Designing a minibinder for FliT

The target is the flagellar biosynthesis protein FliT from Halomonas.

Target sequence: MATTTARAVLEGYTQLRRQVAIMLELARAGEWDVLIERQSGYLQLADRLRELDKAAELDDEGVQRKAELLESILADDLAIREQLLARRNELGQLMDSSRRQRDLHRSYGKQASSVVSSADDFGQGIS

Starting binder: QIKKLFKENDKEFDELSILFQKVSIPDILKNLKDSIDFLKIIRGNLYKLLKLLKKLEKAYDKIIKKDKK

A model of the two together, with the target as the first chain:
Amino acid sequence: MATTTARAVLEGYTQLRRQVAIMLELARAGEWDVLIERQSGYLQLADRLRELDKAAELDDEGVQRKAELLESILADDLAIREQLLARRNELGQLMDSSRRQRDLHRSYGKQASSVVSSADDFGQGIS
Amino acid sequence: QIKKLFKENDKEFDELSILFQKVSIPDILKNLKDSIDFLKIIRGNLYKLLKLLKKLEKAYDKIIKKDKK
């Protein structure tokens, strides 16, 4: 049976889990600036929970609940990483597409006189 | 400039991948005190990736605007 301190610790981990779940949804929605702004609130909750966790003694059921919450938090952080990687790859593809589009438009005679520079600005990162 | 940003971004992804590969969920569970410190390390690394991603987006926006000049 959980004590009052043990209940507060598990509630703290639940709040962290909720925050990471929100962060993951923001990443999926491409709301990167909003996600950045949540950094300090997460760290404040984590610091407060660290102090509660030091004082608490969890029974076997409480340890199991903590483990499930930690696993969920880490799973969501891994999913956020995957969203960041997908966006990084998308930007790479967009930059490649923009170069191909410019090359096509230049063949129709709408180009500026500076034709030579496009490969230096972009191509080394890809090839 | 853009090449450097992609290289920095990929380096940070590699470092974060190593952290996730080294993590054993049973080990985190056994080290209750270290669990929160590890979560904060992961959060910090994700924050670095976010900041680099924003720099990449700004670099792309400059390329698009440059094309319209």

Every structure and effect described here comes from computational prediction, not measurement.

1. Can I order the binder with L to K at position 39, K to D at 40 and Y to Q at 47 without losing binding? Result: No, predicted binding falls sharply, and the model cannot place the binder reliably. In the starting design, our template, these third-helix residues all meet the target: L39 rests on its L70, I73 and L74, K40 pairs with its D47, and Y47 touches its I36 and Q39. Burying a charge and putting acid beside acid could both hurt.

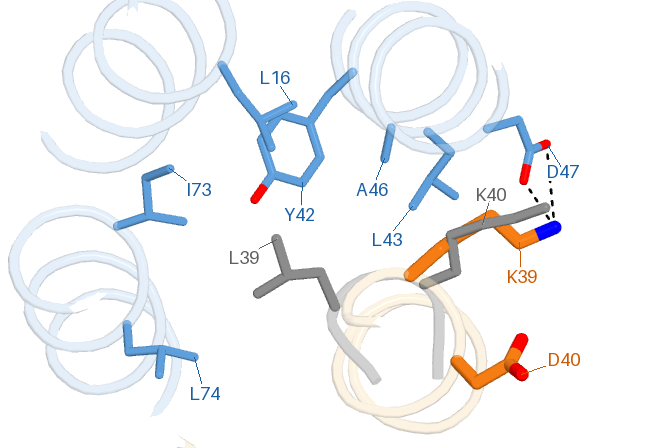
Binder edits L to K at 39 and K to D at 40 near target D47, I73 and L74, with old side chains gray, new ones orange and target residues blue. The close-ups each come from a single predicted structure, whose polar contacts are dashed; the text counts only contacts that most of the models share.

2. How do L to W at position 39 and Y to P at 60 affect recognition? Result: Predicted recognition suffers badly, with no dependable bound structure. Tryptophan may crowd the space beside target L70 and I73, while proline could disrupt the third helix where it meets target L91, L94 and M95.

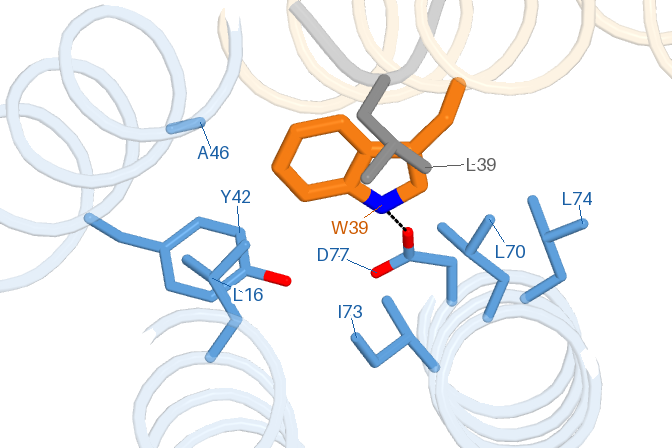
L to W at binder position 39, with target L70, I73 and L74.

3. Y to R at position 47, L to F at 56 and E to Q at 57: tighter, looser or the same? Result: About the same, by prediction. Binder R47 keeps target Q39 but loses I36, and F56 reaches target R88 and L91. Binder Q57 trades a salt bridge to target R87 for a hydrogen bond. The template stands.

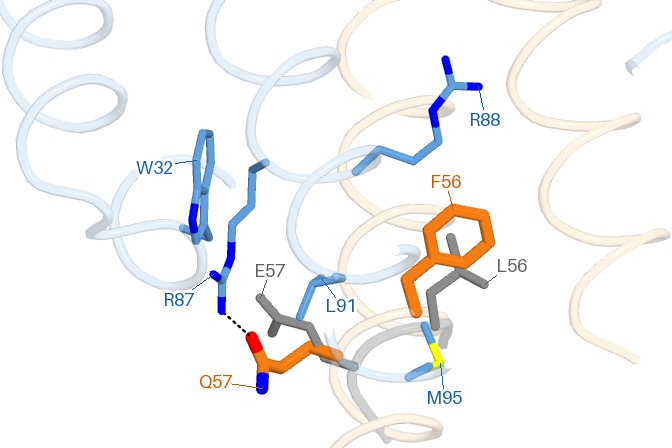
Binder edits E to Q at 57 and L to F at 56, with target R87, R88 and L91.

4. True or false: L to I at position 16, I to R at 28 and F to L at 38 would boost affinity. Result: False; predicted affinity stays roughly level. Binder L16 touched target R81 and F38 touched target L74, while I28 only grazed the surface. No replacement holds a contact, suggesting these positions are peripheral.

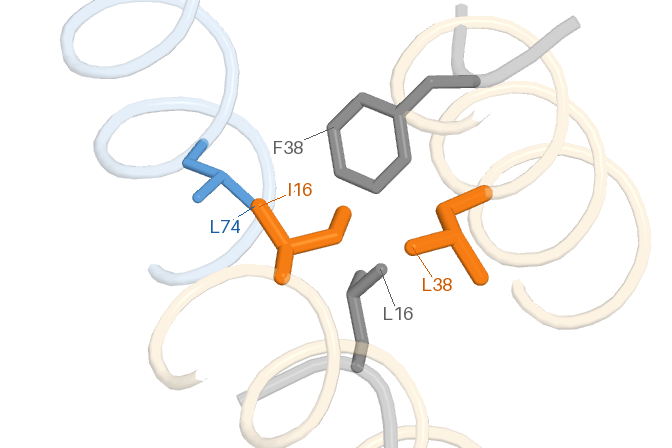
Binder edits L to I at 16 and F to L at 38 near target L74, with the old binder overlaid on the new pose.

5. Can I safely order S to A at position 35 and Y to L at 60? Result: Yes, binding is predicted to improve, and this becomes the template. Binder A35 still touches target L70, and L60 still touches target L91, L94 and M95. Both edits remove a hydroxyl beside nonpolar side chains, which may suit these patches, though their effects cannot be separated.

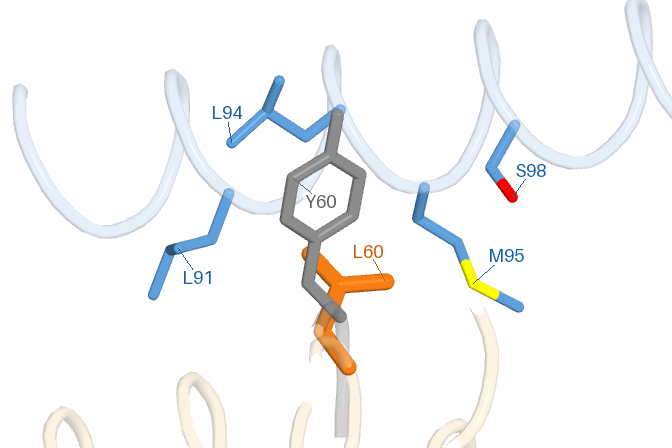
Y to L at binder position 60, with target L91, L94 and M95.

6. What do I to K at position 36 and L to F at 60 do to recognition? Result: Predicted recognition suffers greatly. Binder I36 nestles against target Y13, A46, L49 and R50, whereas lysine reaches only R50 and D53, leaving the hydrophobic pocket. Binder F60 also loses target L91, so either edit could contribute.

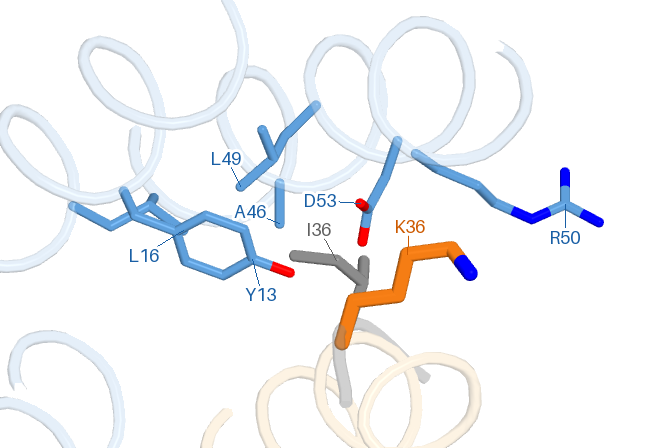
I to K at binder position 36, with target Y13, A46, L49, R50 and D53.

7. What is the verdict on S to D at position 17, R to Q at 43 and D to I at 67? Result: Looser, the model predicts. Binder Q43 still hydrogen-bonds to target Q39 and D77, but lacks arginine's salt bridge to D77 and its reach to M23. Position 17, in the first helix, loses its hydrogen bond to target R81. Binder I67 lies against target R102 without the former salt bridge.

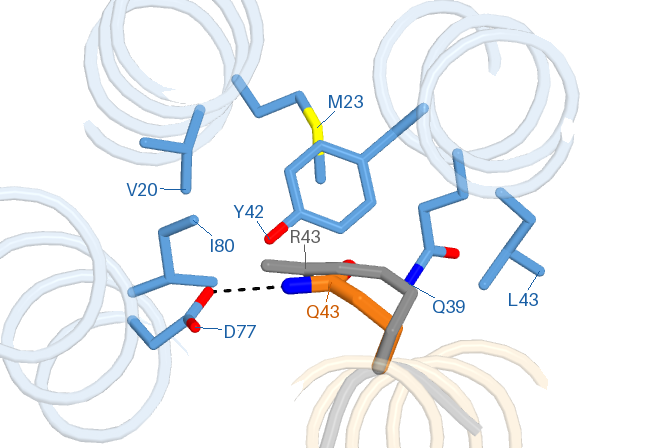
R to Q at binder position 43, with target M23, Q39, Y42 and D77.

8. True or false: L to Y at position 32 and Y to L at 47 would raise affinity. Result: False; computed affinity hardly moves. Binder Y32 gives up leucine's contact with target K66, while L47 touches target Q39 just as tyrosine did. Position 47 apparently does not need a ring.

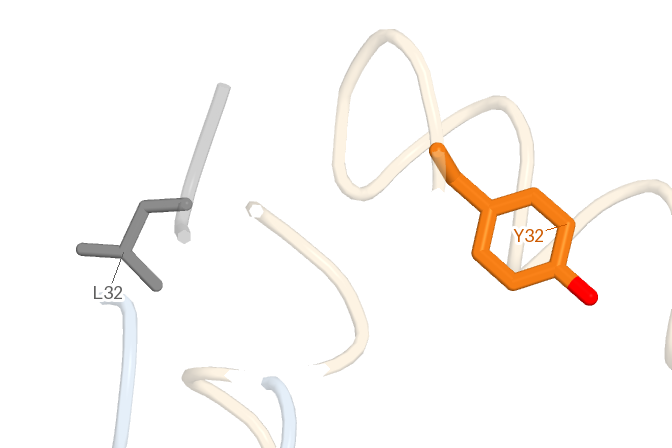
L to Y at binder position 32, with the old binder overlaid on the new pose and no target residue close enough to draw.

9. Can I order D to E at position 37 and D to I at 67 without worry? Result: Yes, binding is expected to hold steady, and the template stays. The longer binder E37 preserves the salt bridge to target R50. Binder I67 swaps polar bonds for packing against target S98, Q101 and R102, which makes it a less likely cause of the drop in design 7.

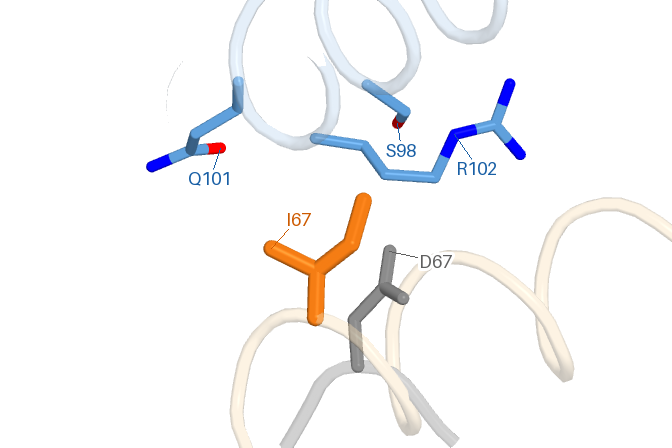
D to I at binder position 67, with target S98, Q101 and R102.

10. Could you explain how I to N at position 36 and R to Y at 43 affect recognition? Result: Recognition is predicted to suffer. Polar binder N36 keeps only target R50, losing Y13, A46 and L49. Binder Y43 still lies against target M23 and Y42, but has no positive charge to offer target D77.

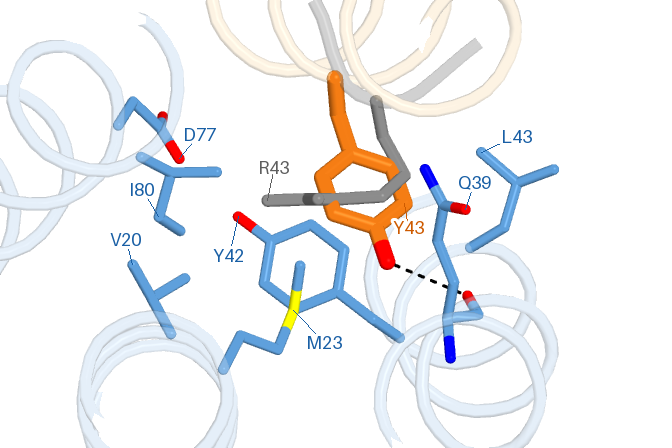
R to Y at binder position 43, with target M23, Y42 and D77.

11. Tighter, looser or unchanged with F to L at position 6 and R to Y at 43? Result: Looser in the prediction. Binder F6 spans target R88, L91, G92 and M95, while the smaller leucine reaches only M95. Binder Y43 again forfeits the salt bridge to target D77. Every design replacing R43 fares worse, although each carries other edits too.

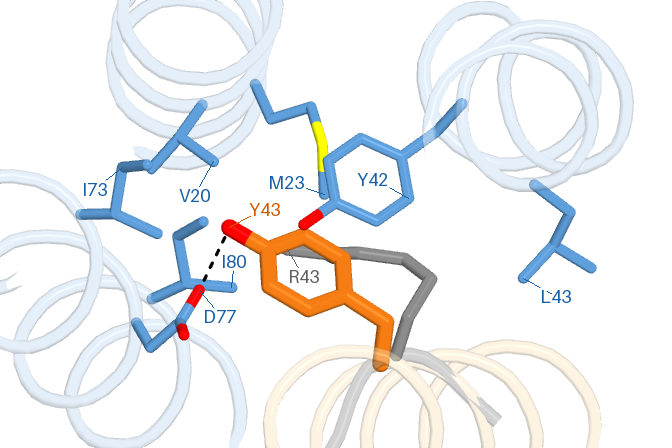
R to Y at binder position 43, beside target M23, Y42, I73 and D77.

12. True or false: K to D at position 3, D to F at 27 and I to F at 63 would strengthen binding. Result: True, predicted affinity rises, and all three edits enter the template. Binder D3 forms a salt bridge with target R99, which lysine only brushed. Where I63 skimmed target R102, the larger F63 lies across M95, S98, R99 and R102. Both are plausible contributors; position 27, in the second helix, has no stable target contact before or after.

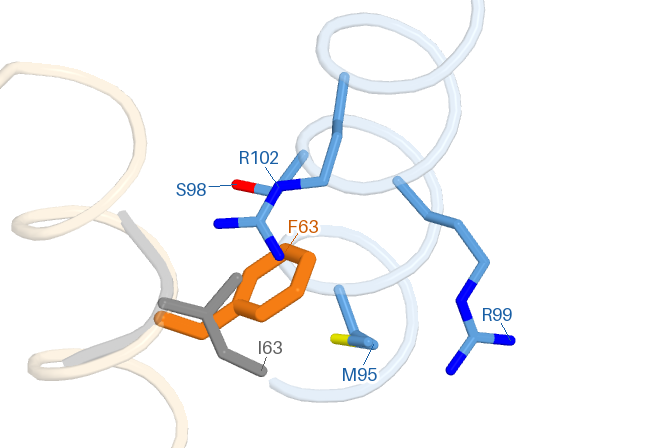
I to F at binder position 63, with target M95, S98, R99 and R102.

13. Can I order F to L at position 20, L to Y at 46 and L to F at 50 and keep binding? Result: No, binding likely drops steeply. Binder L20 retains target L78 but loses D77 and R81. Binder Y46 adds hydrogen bonds to the target backbone, and F50 trades target Q39 for W32. Despite these new contacts, the rings may be too bulky for the middle of the interface.

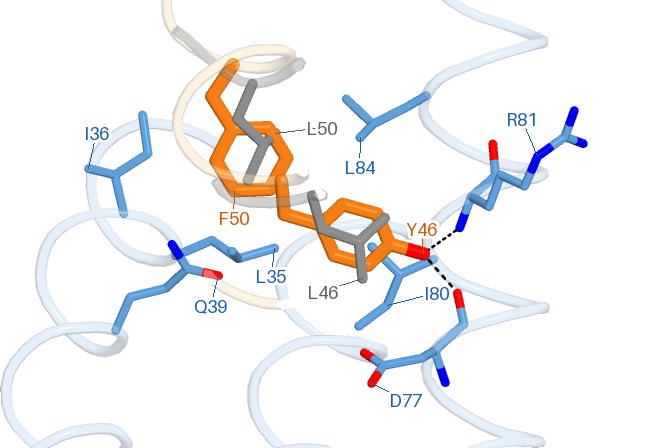
Binder edits L to F at 50 and L to Y at 46, with target L35, I36, D77, R81 and L84.

14. How does recognition respond to F to W at position 13 and D to Q at 67? Result: It weakens in the model. Binder W13 keeps target L84 and L85 but exchanges R88 for R81, and Q67 loses the salt bridge to target R102. Since design 9 tolerates losing that bridge, tryptophan's fit is the likelier problem.

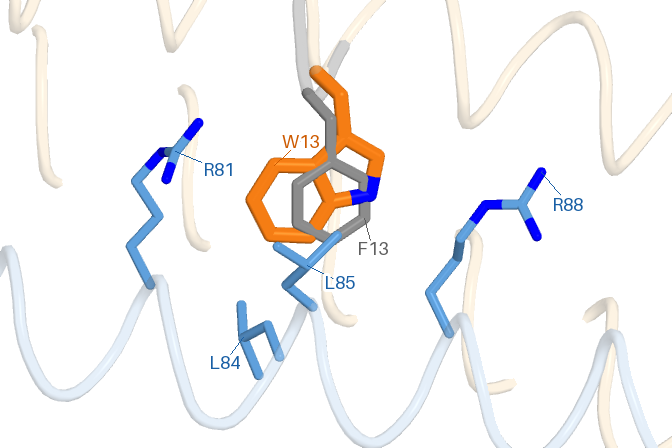
F to W at binder position 13, with target R81, L84, L85 and R88.

15. Your verdict on I to K at position 42, Y to M at 47 and L to Y at 50? Result: Predicted to be much looser. Binder K42 shifts from target D77 to L74, putting a charged residue beside leucine without forming a salt bridge. Binder M47 adds target I36, while Y50 gains target W32 but loses L35 and Q39. A ring at 50 again accompanies a loss.

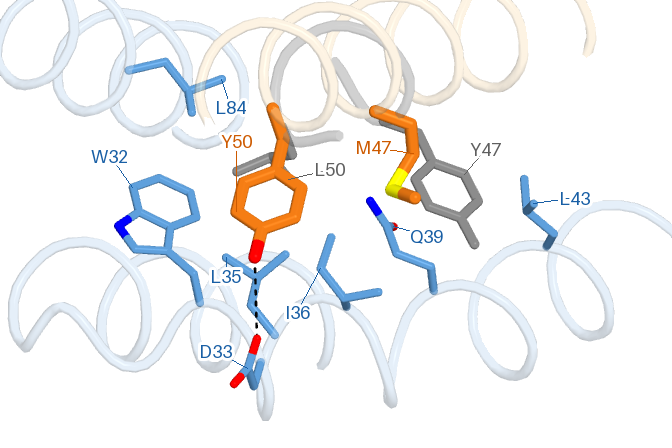
Binder edits L to Y at 50 and Y to M at 47, with target W32, L35, I36 and Q39.

16. True or false: L to M at position 32 and L to I at 49 would increase affinity. Result: False; predicted affinity plunges. Binder M32 loses contact with target A67 and a backbone hydrogen bond to K66, while I49 still touches target L84. The binder's D3 also loses target R99. These changes do not readily explain so large a drop, especially as design 8 tolerates losing contact at 32.

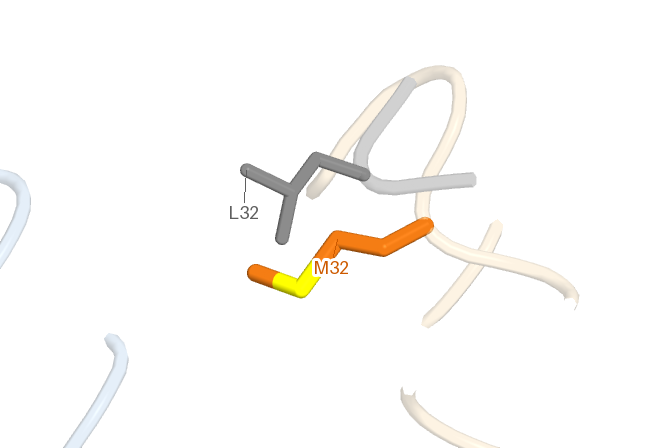
L to M at binder position 32, with the old binder overlaid on the new pose and no target residue near enough to show.

17. Is it safe to order F to W at position 20, L to V at 29 and L to Y at 50? Result: No, binding is expected to drop. Binder W20 loses target R81. Binder Y50 hydrogen-bonds to target D33 but leaves L35, Q39 and L84, again suggesting leucine fits better. Binder V29 adds target L70 and E71 to its A67 contact, evidently without compensating.

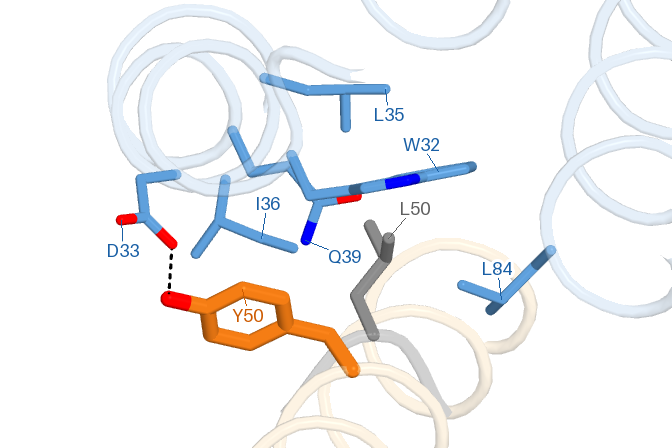
L to Y at binder position 50, with target W32, D33, L35, I36 and L84.

18. What happens to recognition with S to D at position 17, K to I at 40 and D to I at 67? Result: Predicted recognition improves, making this the template. Binder D17 turns a hydrogen bond with target R81 into a salt bridge, which it did not form in design 7. Binder I40 gives up pairing with target D47 but packs against A46 and R50, perhaps relieving lysine's repulsion from R50. Binder I67 rests on target S98 and R102 without a salt bridge. No edit can claim the gain alone.

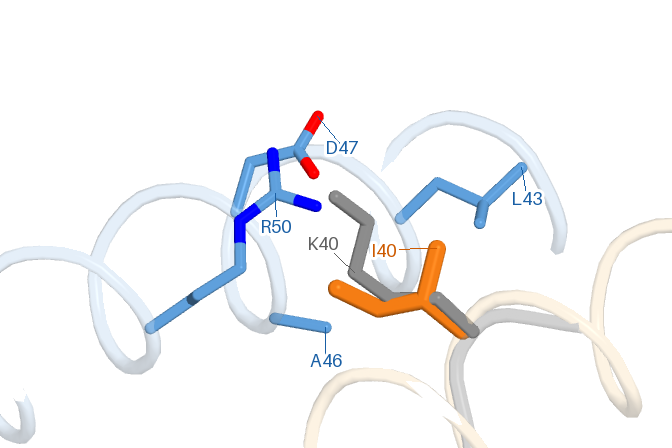
K to I at binder position 40, with target A46, D47 and R50.

19. D to E at position 17, I to D at 42 and L to F at 49: tighter, looser or the same? Result: Far looser, by prediction. Binder E17 switches its salt bridge from target R81 to R88. Binder D42 pairs with target R81 but sits near D77, a like charge. Binder F49 spreads from target L84 onto L85 and R88, possibly displacing binder F13, which loses both leucines.

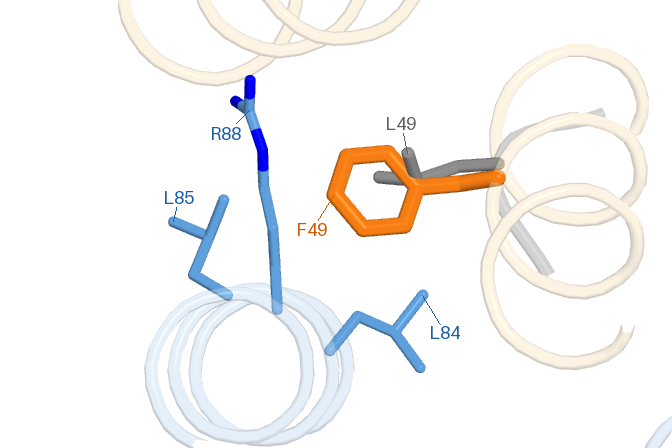
L to F at binder position 49, with target L84, L85 and R88.

The best design overall is design 18, which also carries the edits from designs 5 and 12. It is predicted to bind far better than the start, with a confidently modelled interface.

Final binder: QIDKLFKENDKEFDELDILFQKVSIPFILKNLKDAIDFLIIIRGNLYKLLKLLKKLEKALDKFIKKIKK

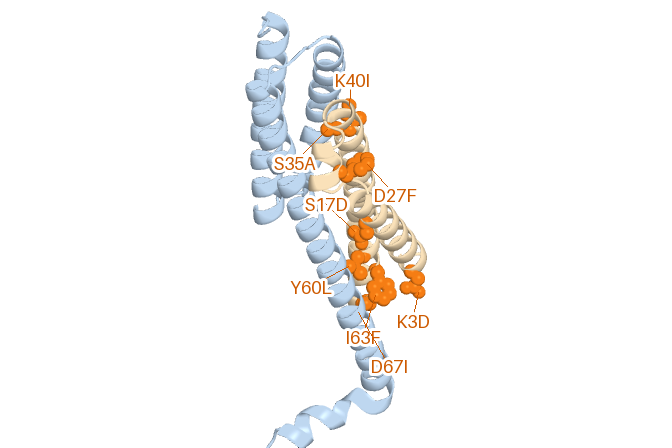
The final complex, with the target pale blue, the binder pale orange and side chains that differ from the start as orange spheres.

What does FliT want from a binder? With edits always tested in groups, the preferences are inferences. The predictions favor aliphatic side chains along the binder's third helix: I36 against target Y13, A46 and L49; L39 against target L70 and I73; L50 against target L35, I36 and L84; and L60 against target L91, L94 and M95. They also favor keeping binder I42, L46 and L49, and phenylalanine at 6, 13, 20 and 63, where rings lie along the target's helix from D77 to R102.

For charge, the predictions favor binder R43 facing target D77, with acids at binder positions 3, 17 and 37 facing target R99, R81 and R50. Salt bridges from binder positions 40 and 67 appear dispensable, and 47 looks tolerant. The designs that fare poorly suggest avoiding polar or charged residues at binder positions 36, 39 and 42, rings at 39, 46, 49 and 50, tryptophan at 13 and 20, and proline within the third helix.